Designing a minibinder for Mb0601

The target is the HTH gntR-type domain of Mb0601, an uncharacterized HTH-type transcriptional regulator from Mycobacterium bovis.

Target sequence: RSVPEEVFEQIATDVLTGEMPPGEALPSERRLAELLGVSRPAVREALKRLSAAGLVEVRQGDVTTVRDF

Starting binder sequence: PPSPPEEFYRLYQASPPELQAELKRELRENFARALARWQEAKRRGEAEGDEEEVAEVLVEGVLADLIVKGRARAAAQ

This is the structural model for those sequences.
């Protein structure tokens, strides 16, 4: 599995289980890269996929929030 | 009608801890399996759609099965 796919799976699981609650902001791309030990481009790619899958919303200023279920 | 992510989220939140643990484990396993299948198809040149289109379909497919099984298990308790 690629690094973006690992990031995708981890965040998707946290969102779907409510560990990252609906409507709340995710850490920044930089912070996520630090927390997960991966590159910022890998995080950015994973967030694009999460947004396309309807799990998160990318807002202005690169702030991403969990969809409000 | 609620989306599959919303439907799963609500099922999960309403489930007792033992069922939550089962659902979370199966969610991770189903994601891993679906991602592996997509990567294999991509390596063979058989993948259809870009990464974002695949992500949407993948999540819906993973969740559809879990929602059915999770509701059945909840009803049995």
């Amino acid at each position: 599995r690629s690094v973006p796919e690992e990031v995708f799976e981890q965040i998707a699981t946290d969102v779907l289980t409510g560990e990252m609650p609906p409507g709340e902001a995710l850490p920044s791309e930089r912070r996520l890269a630090e927390l997960l030990g991966v590159s910022r481009p890998a995080v950015r790619e994973a967030l694009k996929r999460l947004s396309a899958a309807g799990l998160v919303e990318v807002r202005q200023g690169d702030v991403t929030t969990v969809r409000d279920f | 009608p609620p989306s599959p992510p919303e439907e799963f989220y609500r099922l999960y939140q309403a489930s007792p801890p033992e069922l939550q643990a089962e659902l979370k484990r199966e969610l991770r396993e189903n994601f891993a399996r679906a991602l592996a299948r997509w990567q294999e198809a991509k390596r063979r040149g058989e993948a259809e759609g870009d990464e974002e289109e695949v992500a949407e379909v993948l999540v819906e497919g993973v969740l559809a099965d879990l929602i059915v099984k999770g509701r059945a298990r909840a009803a049995a308790q």

None of these binders has been made or tested, and every structure and binding outcome is a computed prediction.

Problem 1. Can V59->R in the starting binder be regarded as beneficial for engaging the target?

Solution. No, it is predicted to be detrimental, and the start remains the best design so far. In binder helix 3, V59 rests against target F8 and A53, whereas arginine only grazes target A52 and A53. A long, charged side chain probably suits this nonpolar patch poorly.

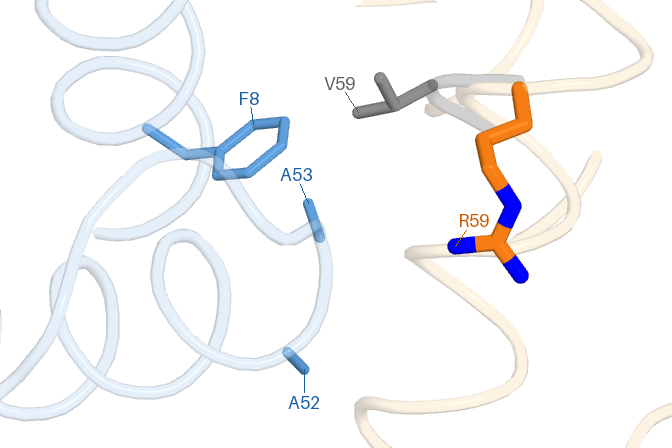
Binder V59->R, with the old side chain gray, the new one orange, and target F8, A52 and A53 blue. Dashes in these pictures mark polar contacts in a single prediction; the discussion ignores those that don't recur across predictions.

Problem 2. Does E6->A weaken or strengthen association with the target?

Solution. Neither, by prediction, so it is not kept. Both side chains at this helix 1 position touch target F69, suggesting that the acidic group adds little.

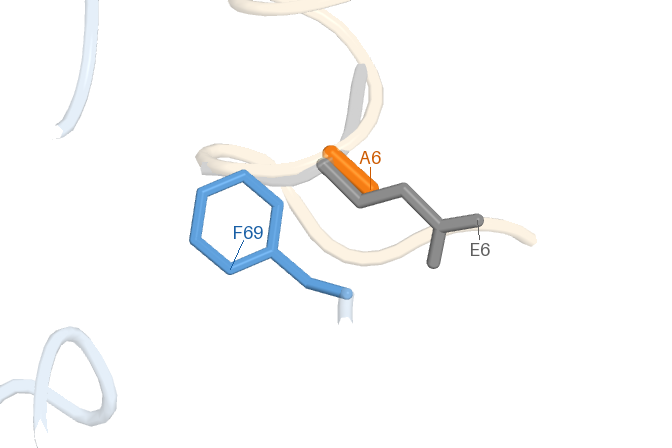
Binder E6->A beside target F69.

Problem 3. Do F8->Y, Y9->K and A55->Y together make the binder stick better?

Solution. No, predicted binding is far worse, and the set is dropped. Binder Y8 still meets target L16, but K9 keeps only target G18, losing P22 and F69. Binder Y55 adds a hydrogen bond to target R49, while binder Q13 loses its bond to the target T17 backbone. Removing the ring at position 9 may matter, though no replacement is isolated.

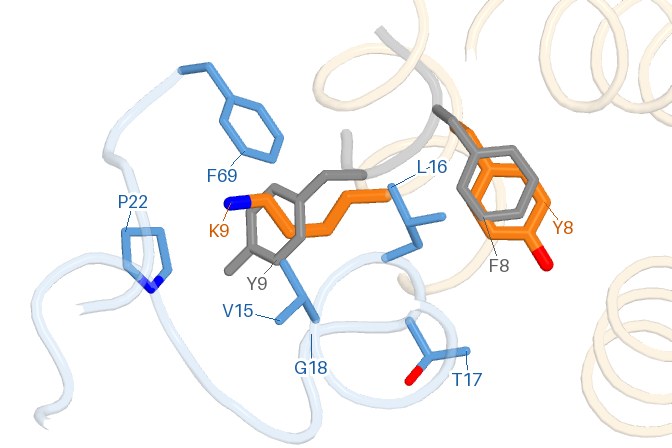
Binder Y9->K and F8->Y near target L16, G18, P22 and F69.

Problem 4. What effect do E6->A, R28->L and E51->P have on affinity?

Solution. There is no discernible predicted effect, and they are set aside. In helix 2, L28 settles against target E9 and T13, which arginine only brushed. In helix 3, P51 still touches target R49 but cannot form the salt bridge. Gains and losses may cancel, or each may be small.

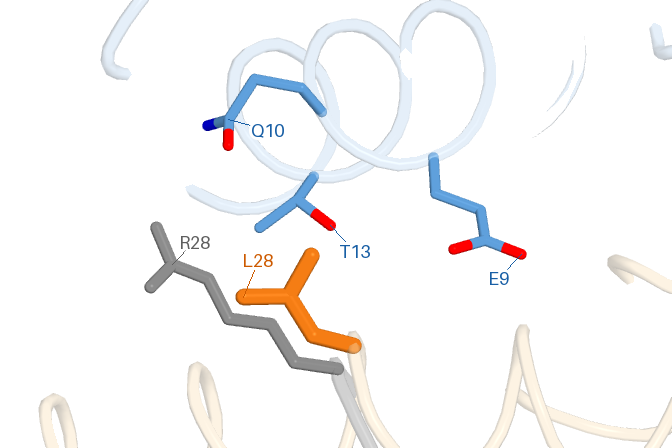
Binder R28->L with target E9, Q10 and T13.

Problem 5. Does the variant with K24->Y, L35->H and W38->R outperform the best design so far?

Solution. No, it is predicted to underperform by a wide margin and is discarded. Beforehand, binder K24 lies against target T13 and T17 and pairs with E19, binder L35 meets target R1 and E5, and binder W38 also meets E5. With these helix 2 replacements the binder cannot be placed reliably, so its new contacts are unknown.

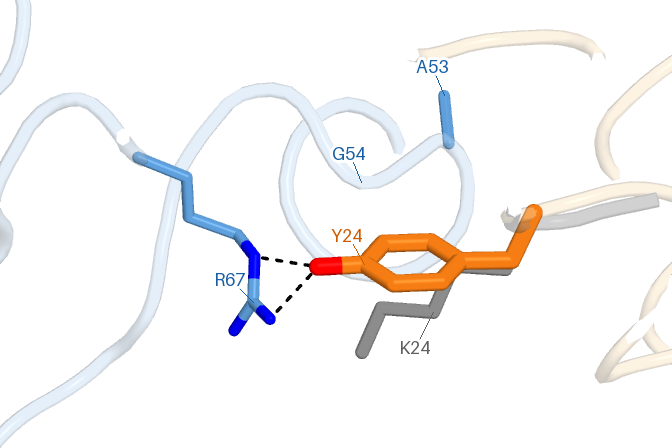
Binder K24->Y, with the old binder laid onto the new pose, near target A53, G54 and R67.

Problem 6. Can Y12->W be considered beneficial for engaging the target?

Solution. No, it is predicted to be inconsequential, and tyrosine stays. Either ring in helix 1 leans on target T17. Binder Q13 loses its hydrogen bond to that residue's backbone and binder L35 reaches target F8, among shifts that bring no net benefit.

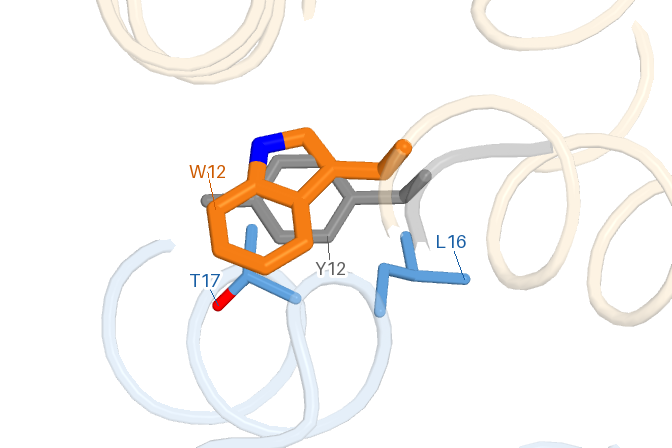
Binder Y12->W beside target L16 and T17.

Problem 7. Does R28->T weaken or strengthen the association?

Solution. It does neither in the model and is not kept. Arginine and threonine both merely skim target E9 and T13, so there is probably little to lose by shortening this side chain.

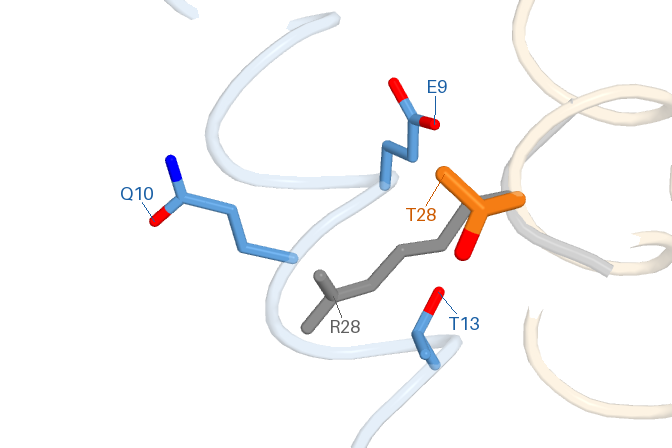
Binder R28->T with target E9, Q10 and T13.

Problem 8. Would F8->K, L27->S, L35->D and A55->R make the binder stick better?

Solution. No, predicted binding is far worse, and all are rejected. Originally, binder F8 and L27 both meet target L16, binder L35 lies by target E5, and binder A55 sits against target F8 and R49. The variant has no trustworthy pose. Plausibly, it gives up nonpolar packing while bringing like charges toward target E5 and R49.

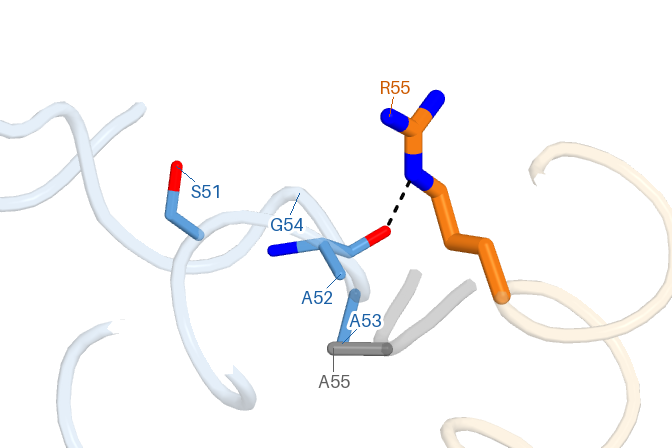
Binder A55->R, with the old binder overlaid on the new pose, near target S51, A52, A53 and G54.

Problem 9. How does K24->W affect affinity?

Solution. Predicted affinity falls sharply, so lysine stays. Its flexible chain runs along target T13 and T17, and its charge pairs with target E19. A bulky, neutral ring may not fit there, but the variant's placement is too uncertain to confirm this.

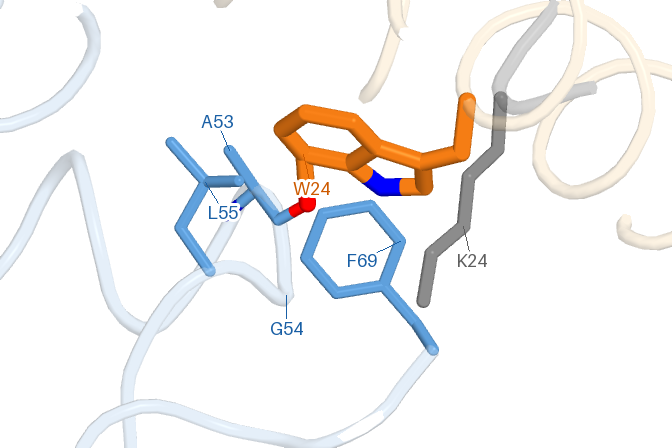
Binder K24->W, with the old binder laid onto the new pose, near target A53, G54, L55 and F69.

Problem 10. Is it correct to say that Q39->H outperforms the best design so far?

Solution. No, predicted performance is on par, and glutamine stays. Binder Q39, in helix 2, hydrogen bonds to target E5, while histidine scarcely reaches target R1 and E5. That bond may be dispensable, or offset by a new one from binder R28 to target Q10.

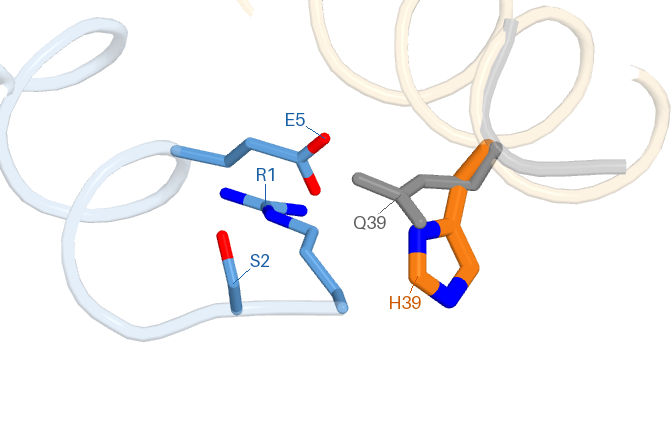
Binder Q39->H with target R1, S2 and E5.

Problem 11. Can L27->F be regarded as beneficial for engaging the target?

Solution. Yes, it is predicted to be beneficial, and this variant becomes the best design so far. In helix 2, leucine touches target T13 and L16, while phenylalanine lies against A12 and L16. Binder F31 gives up those same two residues, and binder A55 and E56 now reach target A53. The larger ring probably covers the nonpolar face of the target helix better.

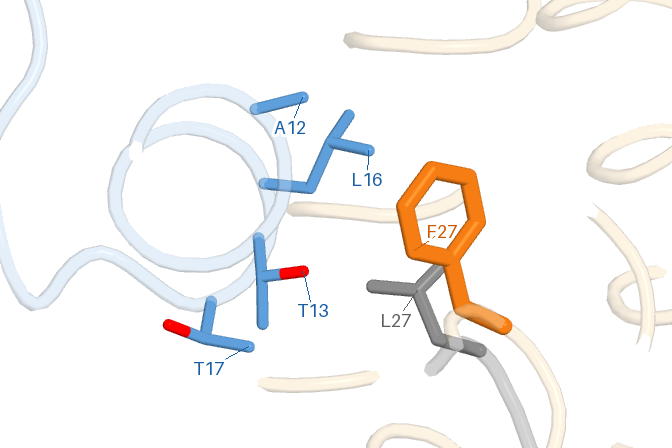
Binder L27->F with target A12, T13, L16 and T17.

Problem 12. Do F8->L, Q39->Y and E56->L weaken or strengthen the association?

Solution. They are predicted to weaken it greatly and are dropped. Beforehand, binder F8 meets target L16, binder Q39 bonds to target E5, and binder E56 touches target A53 from helix 3. No dependable pose emerges afterward, so the contacts cannot show which replacement does the harm.

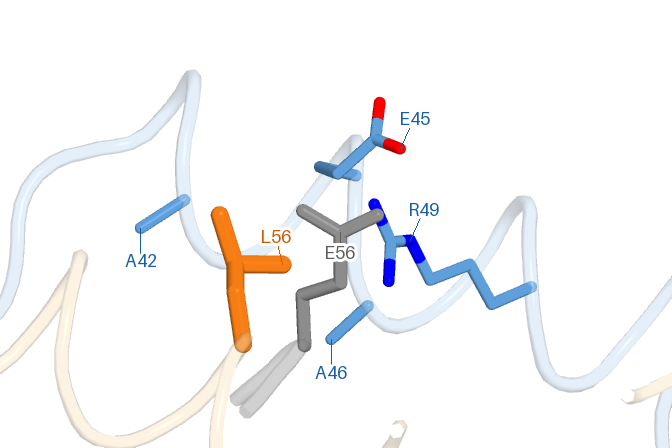
Binder E56->L, with the old binder overlaid on the new pose, near target A42, E45, A46 and R49.

Problem 13. Do E6->A, R28->L, Q39->E and K42->R help the binder stick?

Solution. No, predicted binding is worse, and none is kept. Binder A6 retains target F69, binder L28 adds target E9 to its T13 contact, and position 42 has no lasting contact either way. Binder E39 trades the hydrogen bond to target E5 for a negative charge beside it. Repulsion is a plausible cause, although binder F27 also loses target A12.

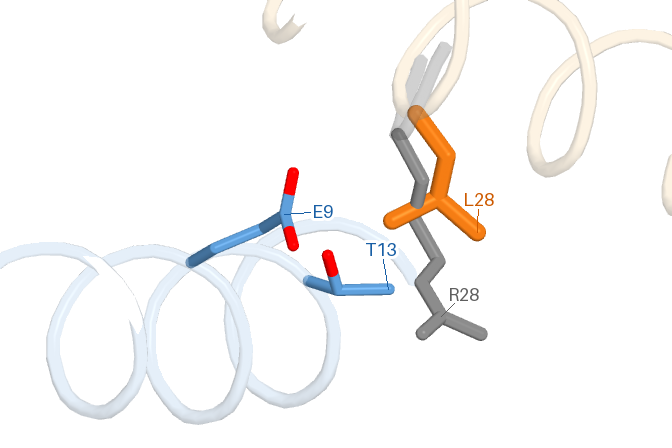
Binder R28->L beside target E9 and T13.

Problem 14. What do Y9->F, K24->L and E52->W do to affinity?

Solution. Predicted affinity decreases greatly, and the set is rejected. Binder F9 keeps target G18 and P22 and adds T17, while binder L24 keeps target T13 and T17. In helix 3, W52 meets target A52 and removes a like charge near E45. Binder V59 shifts from target F8 to A53, but these contacts do not readily explain so large a loss.

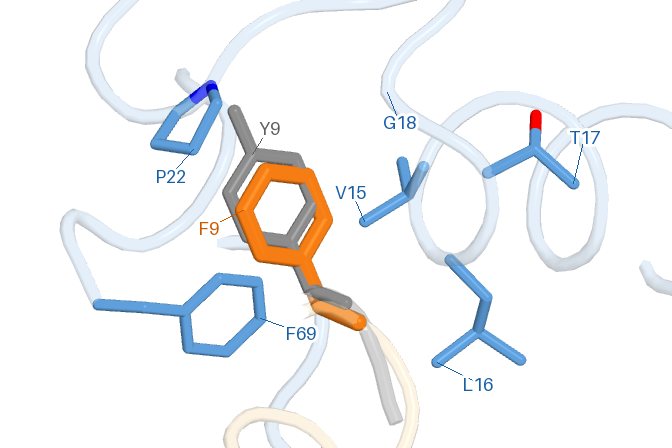
Binder Y9->F near target T17, G18, P22 and F69.

Problem 15. Does the variant with Y12->T, Q39->R and E56->L outperform the best design so far?

Solution. No, it is predicted to fall far short and is discarded. The original side chains meet target T17, E5 and A53, respectively, and the new ones cannot be located with confidence. E56->L also appears in trial 12, which makes it suspect without isolating it.

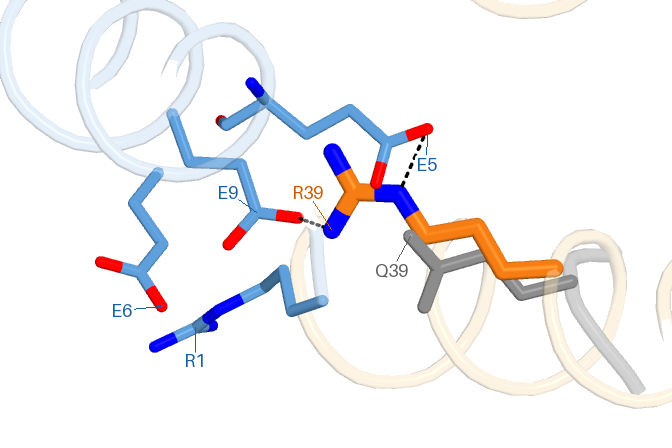
Binder Q39->R, with the old binder laid onto the new pose, near target R1, E5, E6 and E9.

Problem 16. With binder F27 in place, can E6->A be regarded as beneficial?

Solution. No, it is again predicted to be inconsequential and is left out. Alanine touches target F69 as glutamate does, supporting the idea that this contact needs no charge.

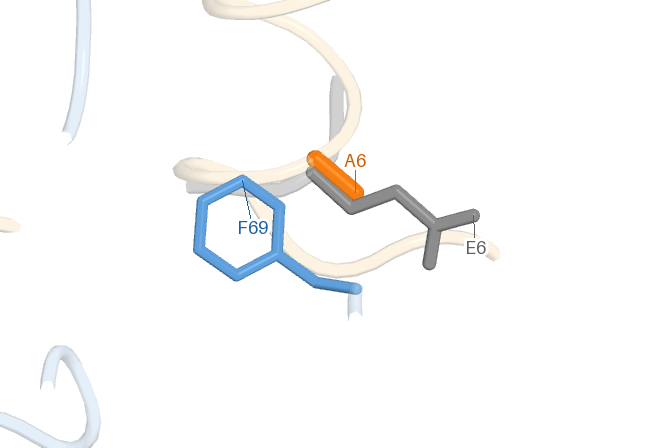
Binder E6->A next to target F69.

Problem 17. Do S3->D, E6->A, R28->L and E56->R weaken or strengthen the association?

Solution. They are predicted to strengthen it slightly, and all are carried forward. Binder S3, in a loop, has no stable partner, whereas D3 forms a salt bridge with target R67. Binder A6 and R56 preserve contacts with target F69 and A53. Binder L28 only grazes target E9 and T13, where arginine rested on T13. The new charge pair may explain the gain, but it is never tried alone.

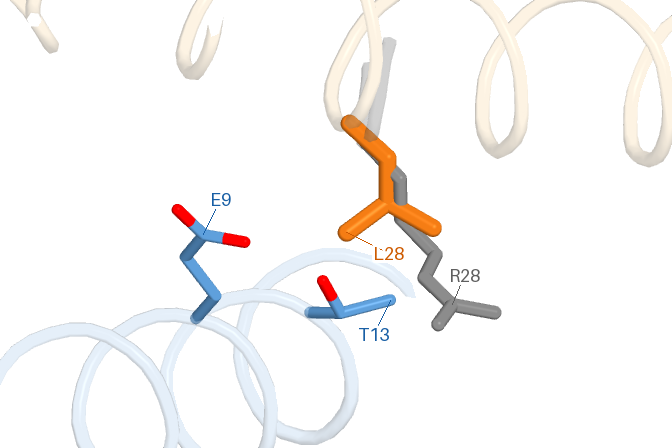
Binder R28->L with target E9 and T13.

Problem 18. Do F31->Y, A32->R and E52->V make the binder stick better?

Solution. Yes, predicted binding improves slightly, and all are kept. In helix 2, Y31 retains target F8 and E9. Binder R32 forms a salt bridge with target E9, which alanine hardly reached, though it also nears the positive target R1. Binder V52 removes a like charge near target E45 but loosens contact with K48, and binder Q39 loses its bond to target E5. Better charge matching may account for the group's gain.

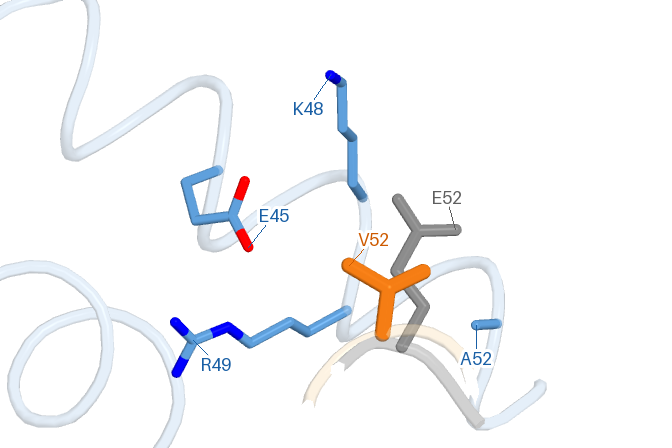
Binder E52->V with target E45, K48, R49 and A52.

The best design overall carries S3->D, E6->A, L27->F, R28->L, F31->Y, A32->R, E52->V and E56->R. It is predicted to bind far better than the start, with a confidently modelled interface.

Final binder sequence: PPDPPAEFYRLYQASPPELQAELKREFLENYRRALARWQEAKRRGEAEGDEVEVARVLVEGVLADLIVKGRARAAAQ

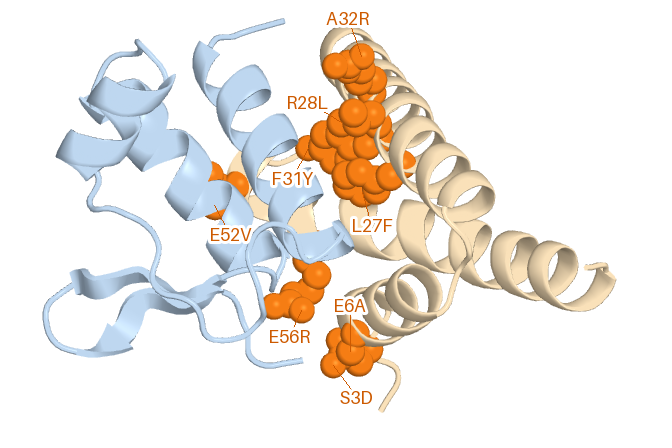
The final complex, with the target pale blue, the binder pale orange, and side chains that differ from the start as orange spheres.

The predictions favor a binder that covers target F8, A12, L16 and A53 with nonpolar side chains. Phenylalanine at binder position 27 has the clearest support, as the only replacement to help alone. Binder F8 and L63 join it at target L16, binder Y31 and V59 meet target F8, and the small binder A55 fits against target R49 and A53. In helix 1, the ring of Y9 spans target G18, P22 and F69, and either tyrosine or tryptophan at position 12 serves against target T17.

Around this core, the predictions favor keeping binder K24 along target T13 and T17. They also appear to favor complementary charges, with binder D3 facing target R67 and binder R32 facing target E9, though both arrive within groups. Binder E51 pairs with target R49, but one variant loses that bridge at no net cost. Binder positions 6 and 28 tolerate smaller, neutral side chains.

The clearest things to avoid are arginine at binder position 59 and tryptophan at 24. Grouped replacements also argue, less firmly, against making the core polar, removing the ring at position 9, placing leucine at 56, or setting an acid beside target E5.